The target is a bacterial VRR-NUC domain protein.

Target sequence: MITKPAPLESSIVKAILKYLNSLPECYAVKTYGDAKRAGTPDIDGCLKGRSLKLEVKRPEPYGTPLTKLQAETLERWRKAGAITGVVRSVQDVKELLQKEGVIEK

Starting antibody Fv, numbered sequentially along each chain: VH: EVQLVESGGSVVQPGRALRLSCAASGITFSSRYSYWVRQAPGKGLEWLGYIYGEEGYTYYADSVKGRFTISRDNSKNTLYLQMNSLRIEDTAVYYCAKDNPYSFLSGYNMDVWGQGTTVTVSS VL: QSVLTQPRSVSGSPGQSVTISCTGTSSDDDYYFAVSWYQQHPGKAPKFMIYDNSNRASGVPDRFSGSKSGNTASLIISGLQAEDEADYYCSSADKDNRVVFGGGTQLTVL

Predicted complex (target, then binder):
């Protein structure tokens, strides 16, 4: 059985940032490890006045499971009103933003 | 109305192959997860595998790895399960399912299920 | 190789509450594994009931609730009704990104 090669997480982050920064009223950056806060999502941004917090994983089954700290951190951001999610592709980001009502289908 | 409809179940002899289909209506298959699950008579649910993403990344339970293949045809809004080298213990009702659109944190969640198609493997 | 253990059966009377447990393998790792719950009536497909331990799926009555403490998840059904008589399955993931189902619990309403 042959599975398709999966991209590296860094490649996925780069593609997602390119997409997000192409949107009107959106600015997004990669968070870097020197931020010292464990569980910090990989992508930090703002879209139409809403905070955007995304954890990036490789496609299943290649991605590591979400850690408890990552999950708790995303939940705290979600409860505060941020757009949050675990995403594995640009298409996941598009679907998340559509579900949040901040972009058109 | 949102529906998934499985088809292709039949009575076949051991060692034969069979392809099941799962047609969606009222929804499109997400580019996220789609699943196959089976249930042998009088038994519980058994996950068989999933397909994820537009690229179609697949993963299988050990019980069927190497014999079963999941694929998706987006132009027909249809999920497939190709079953090769069928065994008597593959006798079950086979369900397809799609993921929960509201769970972007973690977990494998089967929001919508088909009604199932029956595969009987007997001599 | 995760195993989700459920009682084979539980019973209750109309109007009472029942709890169905789902116990996973003990884990000291830092990974998050949410539990979902499915209801299945005889001859029917499973129905999505609870996800992320405690969130009700669309259209599920609020008498169904879920919780998780440590490696044990619980489905709580209050105000038990005759139509709640069904099989109930928990489901989760394992560290190898596999889907795992519990063995199922038959609920009888007496």
């Amino acid at each position: 059985m042959i599975t398709k090669p999966a991209p590296l997480e860094s490649s996925i982050v780069k593609a997602i940032l390119k997409y997000l920064n192409s949107l009107p009223e959106c600015y997004a950056v990669k968070t870097y490890g020197d931020a010292k806060r464990a569980g910090t999502p990989d992508i930090d941004g703002c879209l139409k006045g809403r905070s955007l917090k995304l954890e990036v994983k490789r496609p299943e089954p290649y991605g590591t499971p979400l850690t408890k700290l990552q999950a708790e951190t995303l939940e705290r951001w979600r409860k505060a009103g941020a757009i949050t999610g675990v995403v594995r592709s640009v298409q996941d980001v598009k679907e998340l933003l559509q579900k949040e009502g901040v972009i058109e289908k | 109305e949102v529906q998934l409809v499985e088809s292709g179940g039949s009575v076949v002899q051991p060692g034969r192959a069979l392809r099941l289909s799962c047609a969606a209506s009222g929804i499109t298959f997400s580019s996220r997860y789609s699943y196959w699950v089976r249930q042998a008579p009088g038994k519980g649910l058994e996950w068989l595998g999933y397909i994820y993403g537009e690229e179609g990344y697949t993963y299988y339970a050990d019980s069927v790895k190497g014999r079963f293949t999941i694929s998706r045809d987006n132009s027909k809004n249809t999920l497939y399960l190709q079953m090769n080298s069928l065994r008597i213990e593959d006798t079950a009702v086979y369900y397809c399912a799609k993921d929960n659109p509201y769970s972007f944190l973690s977990g494998y969640n089967m929001d919508v299920w088909g009604q199932g198609t029956t595969v009987t493997v007997s001599s | 190789q995760s195993v989700l253990t459920q009682p084979r059966s539980v019973s209750g009377s109309p109007g009472q509450s029942v709890t169905i447990s789902c116990t996973g393998t003990s884990s000291d790792d830092d990974y998050y594994f949410a539990v979902s719950w499915y209801q299945q009536h005889p001859g029917k497909a499973p129905k999505f009931m609870i996800y992320d331990n405690s969130n009700r799926a669309s259209g599920v009555p609020d008498r169904f609730s879920g919780s998780k403490s440590g490696n044990t998840a619980s489905l709580i059904i209050s105000g038990l009704q005759a139509e709640d008589e069904a099989d109930y399955y928990c489901s989760s993931a394992d560290k190898d990104n596999r889907v795992v189902f519990g063995g199922g619990t038959q609920l009888t309403v007496l």

All structures and binding changes here are computational predictions, not laboratory measurements.

The first round makes the light-chain edit Y31L in CDR-L1, where the tyrosine lies against target P65 and T67. Binding to the target after Y31L is predicted to fall sharply, so the starting design remains the template, the best so far. The variant cannot be placed reliably; perhaps leucine is a poor substitute for a flat ring against proline.

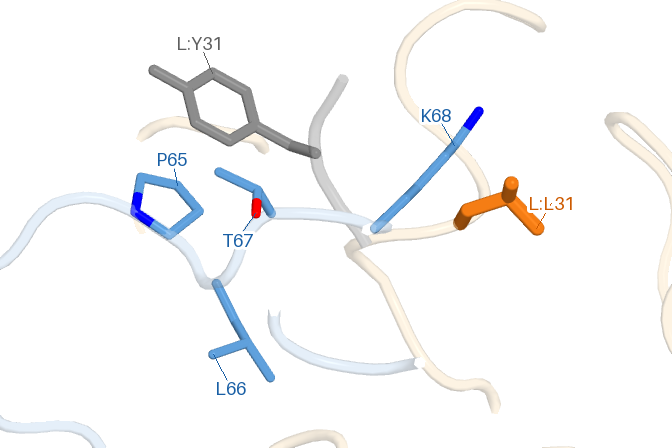
Light-chain Y31L overlaid on the template's pose, with the old side chain gray, the new one orange, and target P65, L66, T67 and K68 blue. Dashes in these pictures mark polar contacts in a single prediction; some don't hold up in repeat predictions, and the text doesn't count them.

Next comes heavy-chain R32S in CDR-H1, whose arginine forms a salt bridge with target D92. The change is predicted to hurt binding badly. No dependable binding mode emerges, plausibly because a short, neutral serine cannot replace the charge pair.

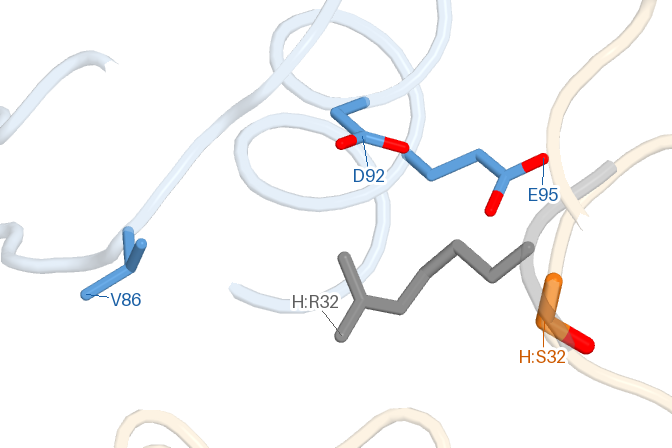
Heavy-chain R32S overlaid on the template's pose, near target V86, D92 and E95.

Light-chain A93R replaces a CDR-L3 alanine that has no stable contact with the target. The mutation boosts predicted affinity and enters the template. The arginine makes a salt bridge with target E60, which also gains a hydrogen bond from heavy-chain Y50. These gains apparently outweigh the nearby positive charge of target R88.

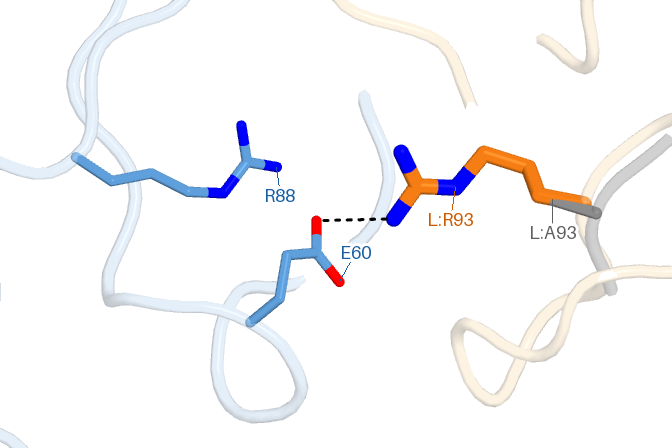
Light-chain A93R with target E60 and R88.

In CDR-H3, heavy-chain P101G removes a proline whose backbone hydrogen-bonds to target K99. Modelled binding improves, and the edit is carried forward. Glycine makes no lasting contact itself, but neighbouring heavy-chain Y102 now settles against target V86 and L96 and hydrogen-bonds to the V86 backbone. A more flexible loop probably lets that tyrosine seat, although heavy-chain L105 leaves target L66.

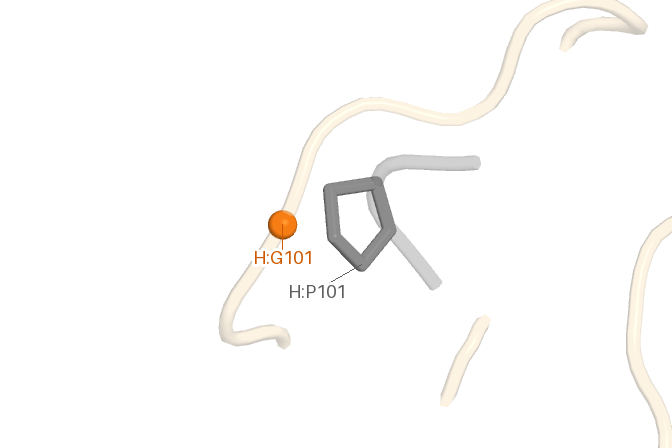
Heavy-chain P101G, with no target residue near enough to draw.

Heavy-chain Y52E puts an acid in CDR-H2, where the ring rests on target P59, E60 and R88. The change is computed to hurt binding and is dropped. Glutamate only grazes P59. Lost packing is the likely cost, perhaps compounded by repulsion from the target's nearby acids.

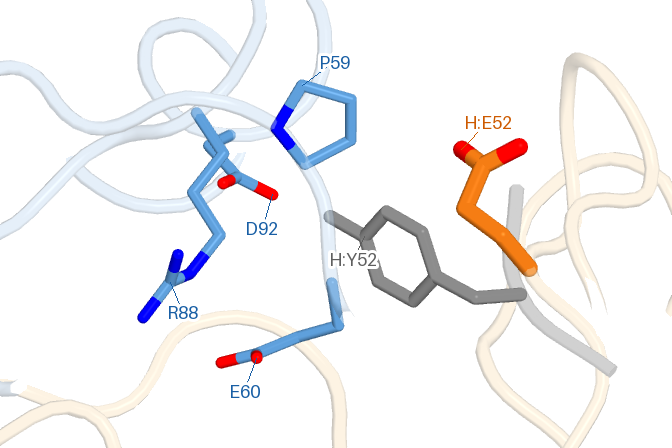
Heavy-chain Y52E with target P59, E60, R88 and D92.

Further along CDR-H2, heavy-chain Y59P replaces a tyrosine that leans on target P61. The mutation severely compromises predicted affinity. Proline holds no contact and the binder shifts, with heavy-chain Y50 and Y52 losing their packing against target E60. Besides removing the aromatic ring, proline may distort the backbone supporting those residues.

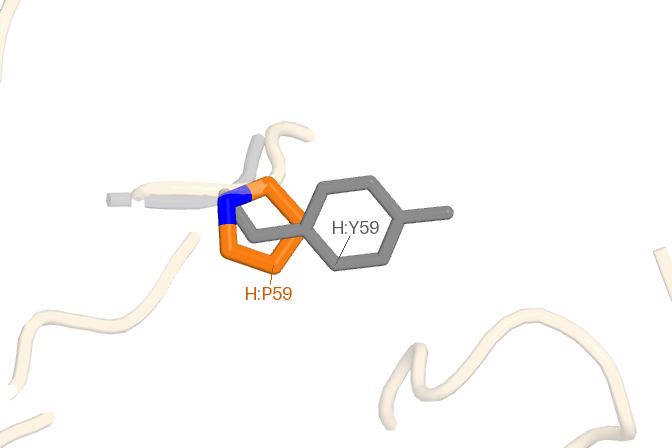
Heavy-chain Y59P, with the old binder overlaid on the new pose and no target residue in range.

Heavy-chain S106R alters a CDR-H3 serine that touches target V86 and hydrogen-bonds to target R88. Binding after this edit is expected to weaken. Arginine keeps the V86 contact but trades the hydrogen bond for a salt bridge to target D92. That acid already has a partner in heavy-chain R32, so a second may add little.

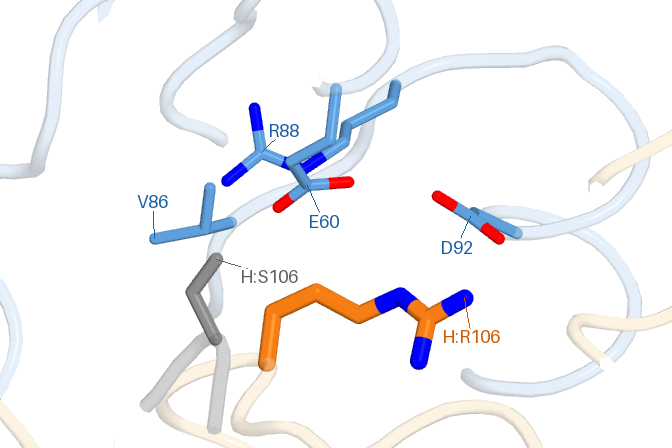
Heavy-chain S106R with target E60, V86, R88 and D92.

The next round tries heavy-chain Y57I in CDR-H2. This tyrosine hydrogen-bonds to the target backbone at K4 and P5 and contacts P5, A6, P59 and Y62. The change hurts predicted binding. Isoleucine retains only A6 and P59, suggesting that the ring and hydroxyl are needed to span these two stretches of the target.

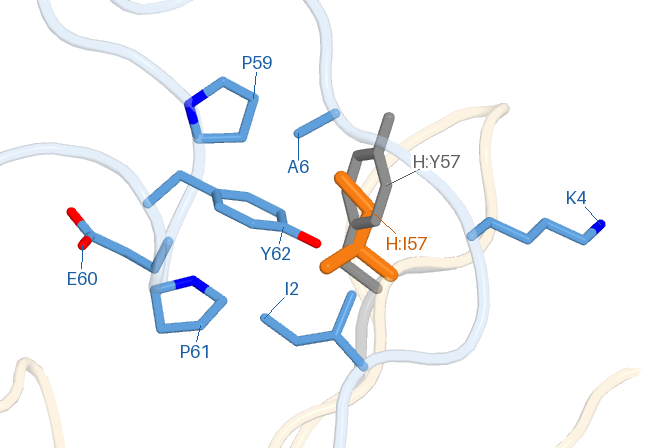
Heavy-chain Y57I with target residues including K4, A6, P59 and Y62.

Light-chain N97H changes a CDR-L3 asparagine that sits against target P61 and hydrogen-bonds to the backbone of P61 and G63. The mutation compromises computed affinity. Histidine keeps those interactions and adds packing and a hydrogen bond with target E60, so its own contacts do not explain the decline. The cost may lie elsewhere, as heavy-chain Y52 comes off target E60 and light-chain F33 off target P65.

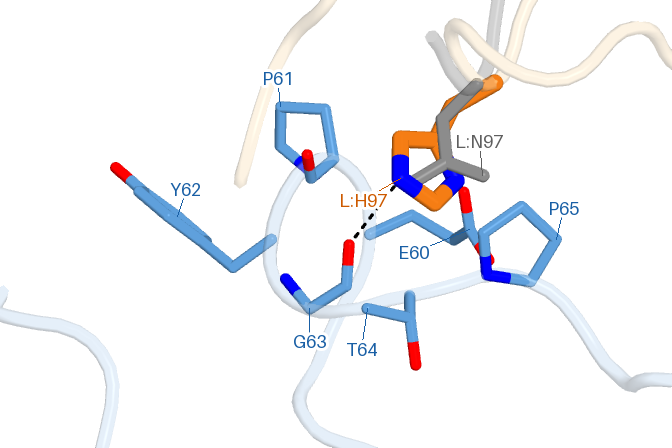
Light-chain N97H beside the target loop from E60 to P65.

Light-chain N97F replaces the same asparagine, with its bonds to the target backbone. Predicted binding is essentially unchanged, and the template keeps asparagine. The ring loses those hydrogen bonds but lies along target E60 through P65, so broader packing seems to compensate.

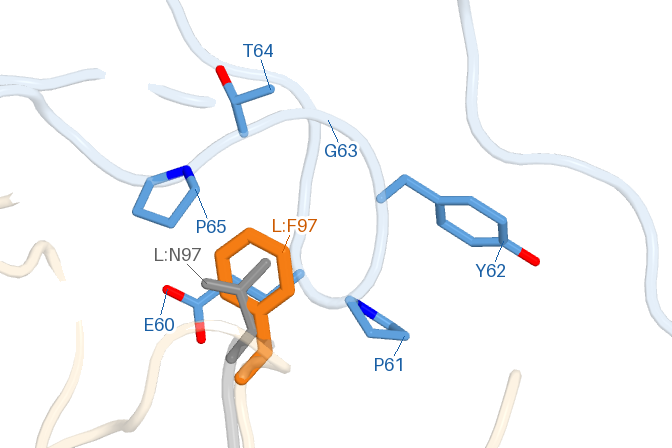
Light-chain N97F beside the target loop from E60 to P65.

Light-chain R93I exchanges the arginine paired with target E60 for a branched hydrophobe. The change is predicted to hurt binding greatly. Isoleucine finds no steady partner, and heavy-chain Y33 and Y52 also lose hold of E60. Like the original alanine it offers no charge, and its shape may further unsettle the surrounding tyrosines.

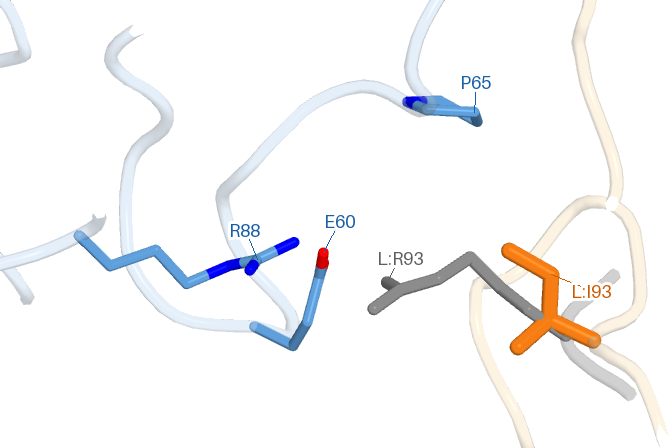
Light-chain R93I with target E60, P65 and R88.

Heavy-chain R32Y puts an aromatic ring in place of the arginine bridging to target D92. The mutation heavily compromises modelled affinity. The complex has no reliable arrangement to inspect, but the result suggests that bulk cannot stand in for charge.

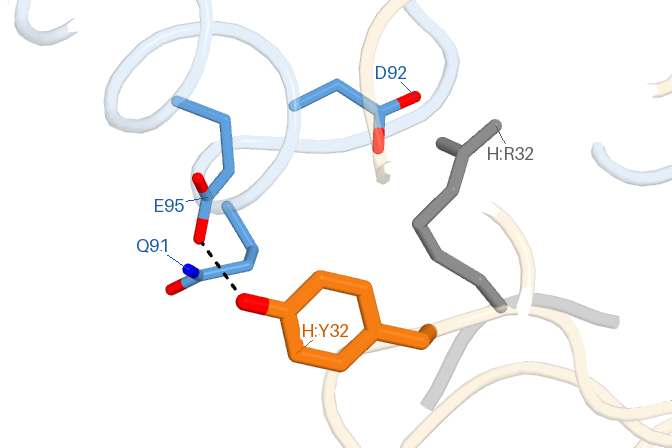
Heavy-chain R32Y with target Q91, D92 and E95.

Heavy-chain G56T adds a side chain to a CDR-H2 glycine that just brushes target T3. Binding after G56T is predicted to decline. Threonine makes only glancing contact with target M1 and T3, which explains little; the loop may prefer a backbone conformation that comes more easily to glycine.

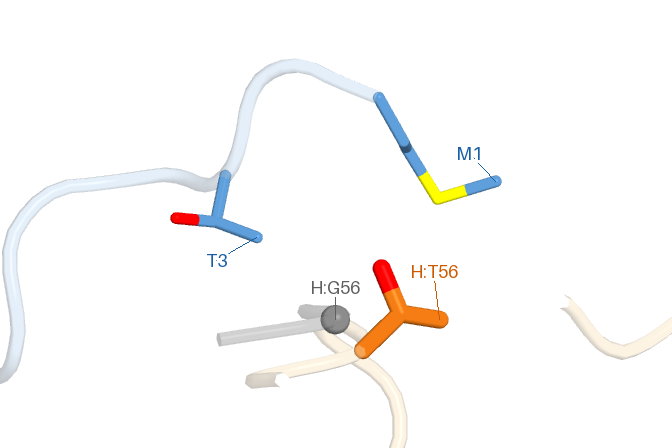
Heavy-chain G56T with target M1 and T3.

Light-chain N53D introduces a negative charge at a CDR-L2 position with no persistent target contact. The change helps predicted binding and joins the template. Aspartate does not engage the target either, while heavy-chain Y102 and F104 lose packing on target V86 and R78, respectively. The contacts do not account for the gain, though longer-range electrostatics might.

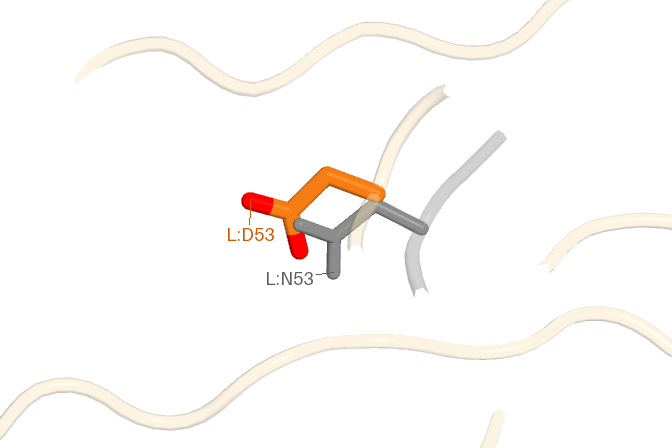
Light-chain N53D, with no target residue near enough to draw.

Heavy-chain Y57L revisits the tyrosine that now touches target K4, P5, A6, P59 and Y62 and hydrogen-bonds to the P5 backbone. The mutation sharply compromises expected affinity. Leucine reaches only P59. As with isoleucine, hydrophobicity seems insufficient without tyrosine's reach and polar tip.

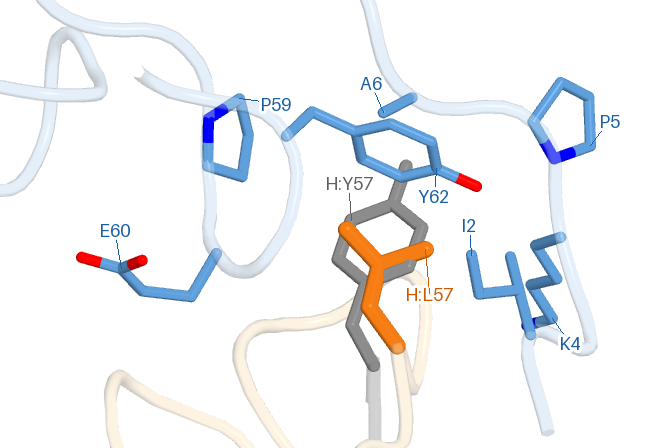
Heavy-chain Y57L with target residues including K4, P5, A6, P59 and Y62.

Heavy-chain Y33G strips from CDR-H1 a tyrosine that both touches and hydrogen-bonds to target E60. Computed binding stays about level, and the edit is not kept. Glycine offers no contact, but heavy-chain Y50 picks up target P61 and heavy-chain S103 pairs backbone to backbone with target V86. Such adjustments may offset the loss, with light-chain R93 still holding E60.

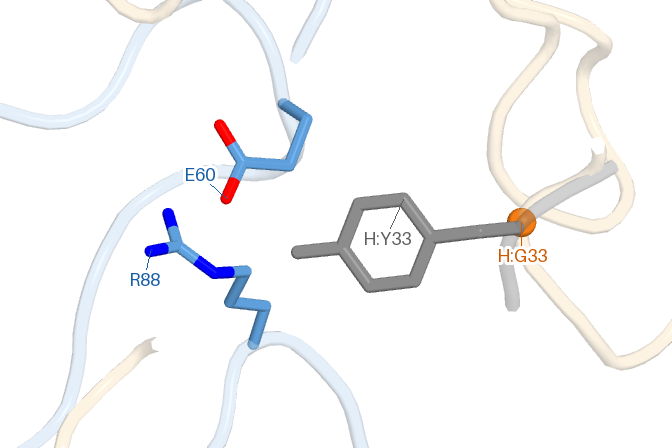
Heavy-chain Y33G with target E60 and R88.

Heavy-chain R32H replaces an arginine that, in the current template, forms salt bridges with both target D92 and E95. The change is predicted to hurt binding severely. Histidine touches both acids and hydrogen-bonds to E95, but forms no salt bridge, presumably because it is shorter and mostly neutral.

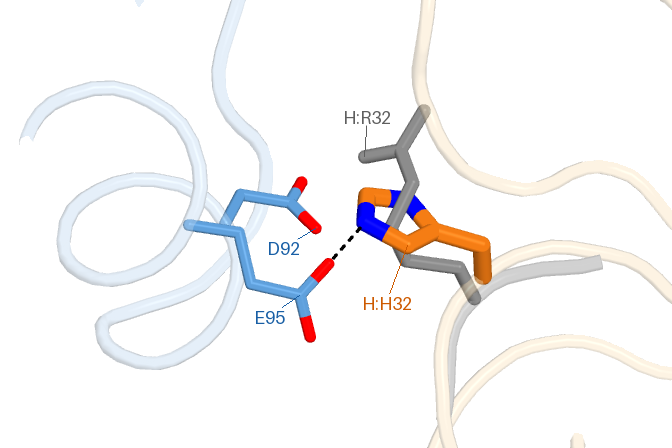
Heavy-chain R32H with target D92 and E95.

Heavy-chain R32Q substitutes glutamine for the arginine bridging those same target acids. The mutation greatly compromises predicted affinity. Glutamine hydrogen-bonds to both D92 and E95, so the missing ingredient is most likely the positive charge.

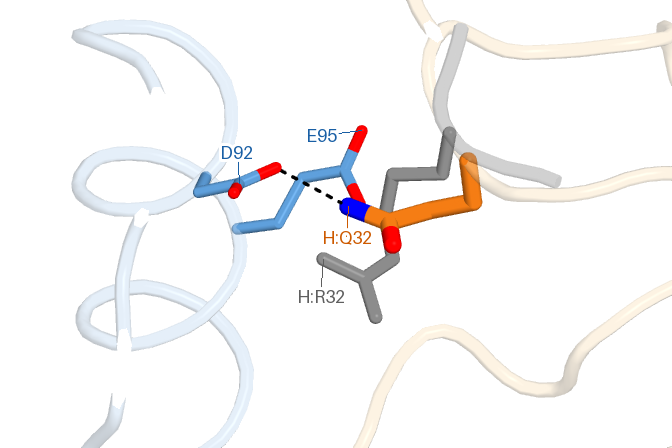
Heavy-chain R32Q with target D92 and E95.

The best design overall carries light-chain A93R and N53D with heavy-chain P101G. It has a confidently modelled interface and is predicted to bind far better than the start.

Final sequence: VH: EVQLVESGGSVVQPGRALRLSCAASGITFSSRYSYWVRQAPGKGLEWLGYIYGEEGYTYYADSVKGRFTISRDNSKNTLYLQMNSLRIEDTAVYYCAKDNGYSFLSGYNMDVWGQGTTVTVSS VL: QSVLTQPRSVSGSPGQSVTISCTGTSSDDDYYFAVSWYQQHPGKAPKFMIYDDSNRASGVPDRFSGSKSGNTASLIISGLQAEDEADYYCSSRDKDNRVVFGGGTQLTVL

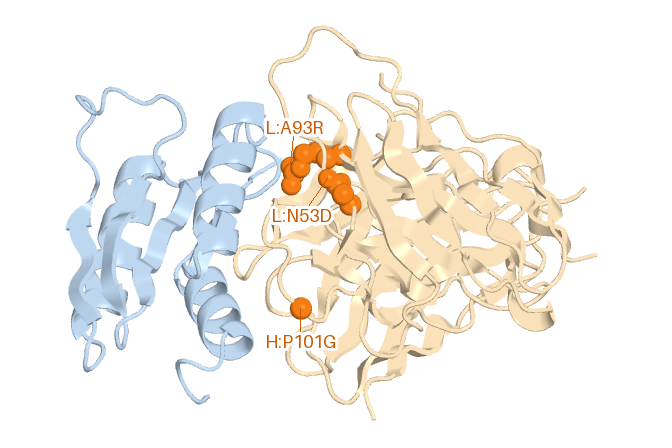
The final complex, with the target pale blue, the binder pale orange and side chains that differ from the start as orange spheres.

For this target, the predictions favor arginines placed against particular acids: heavy-chain R32 at target D92 and E95, and light-chain R93 at target E60. Around them they favor tyrosines on the target's proline-bearing loops, with heavy-chain Y52 and Y59 over target P59 to P61, heavy-chain Y57 reaching the target's N-terminal backbone, and light-chain Y31 on target P65. Glycine is preferred at heavy-chain 101, apparently to seat Y102, and over threonine at heavy-chain 56. Aspartate is favored at light-chain 53 for reasons that remain unclear.

Heavy-chain 33 tolerates losing its ring, and light-chain 97 accepts phenylalanine but fares worse with histidine. The predictions argue against neutralizing either arginine, replacing the key tyrosines with aliphatic, acidic or proline residues, and adding an arginine at heavy-chain 106, even though it makes a salt bridge.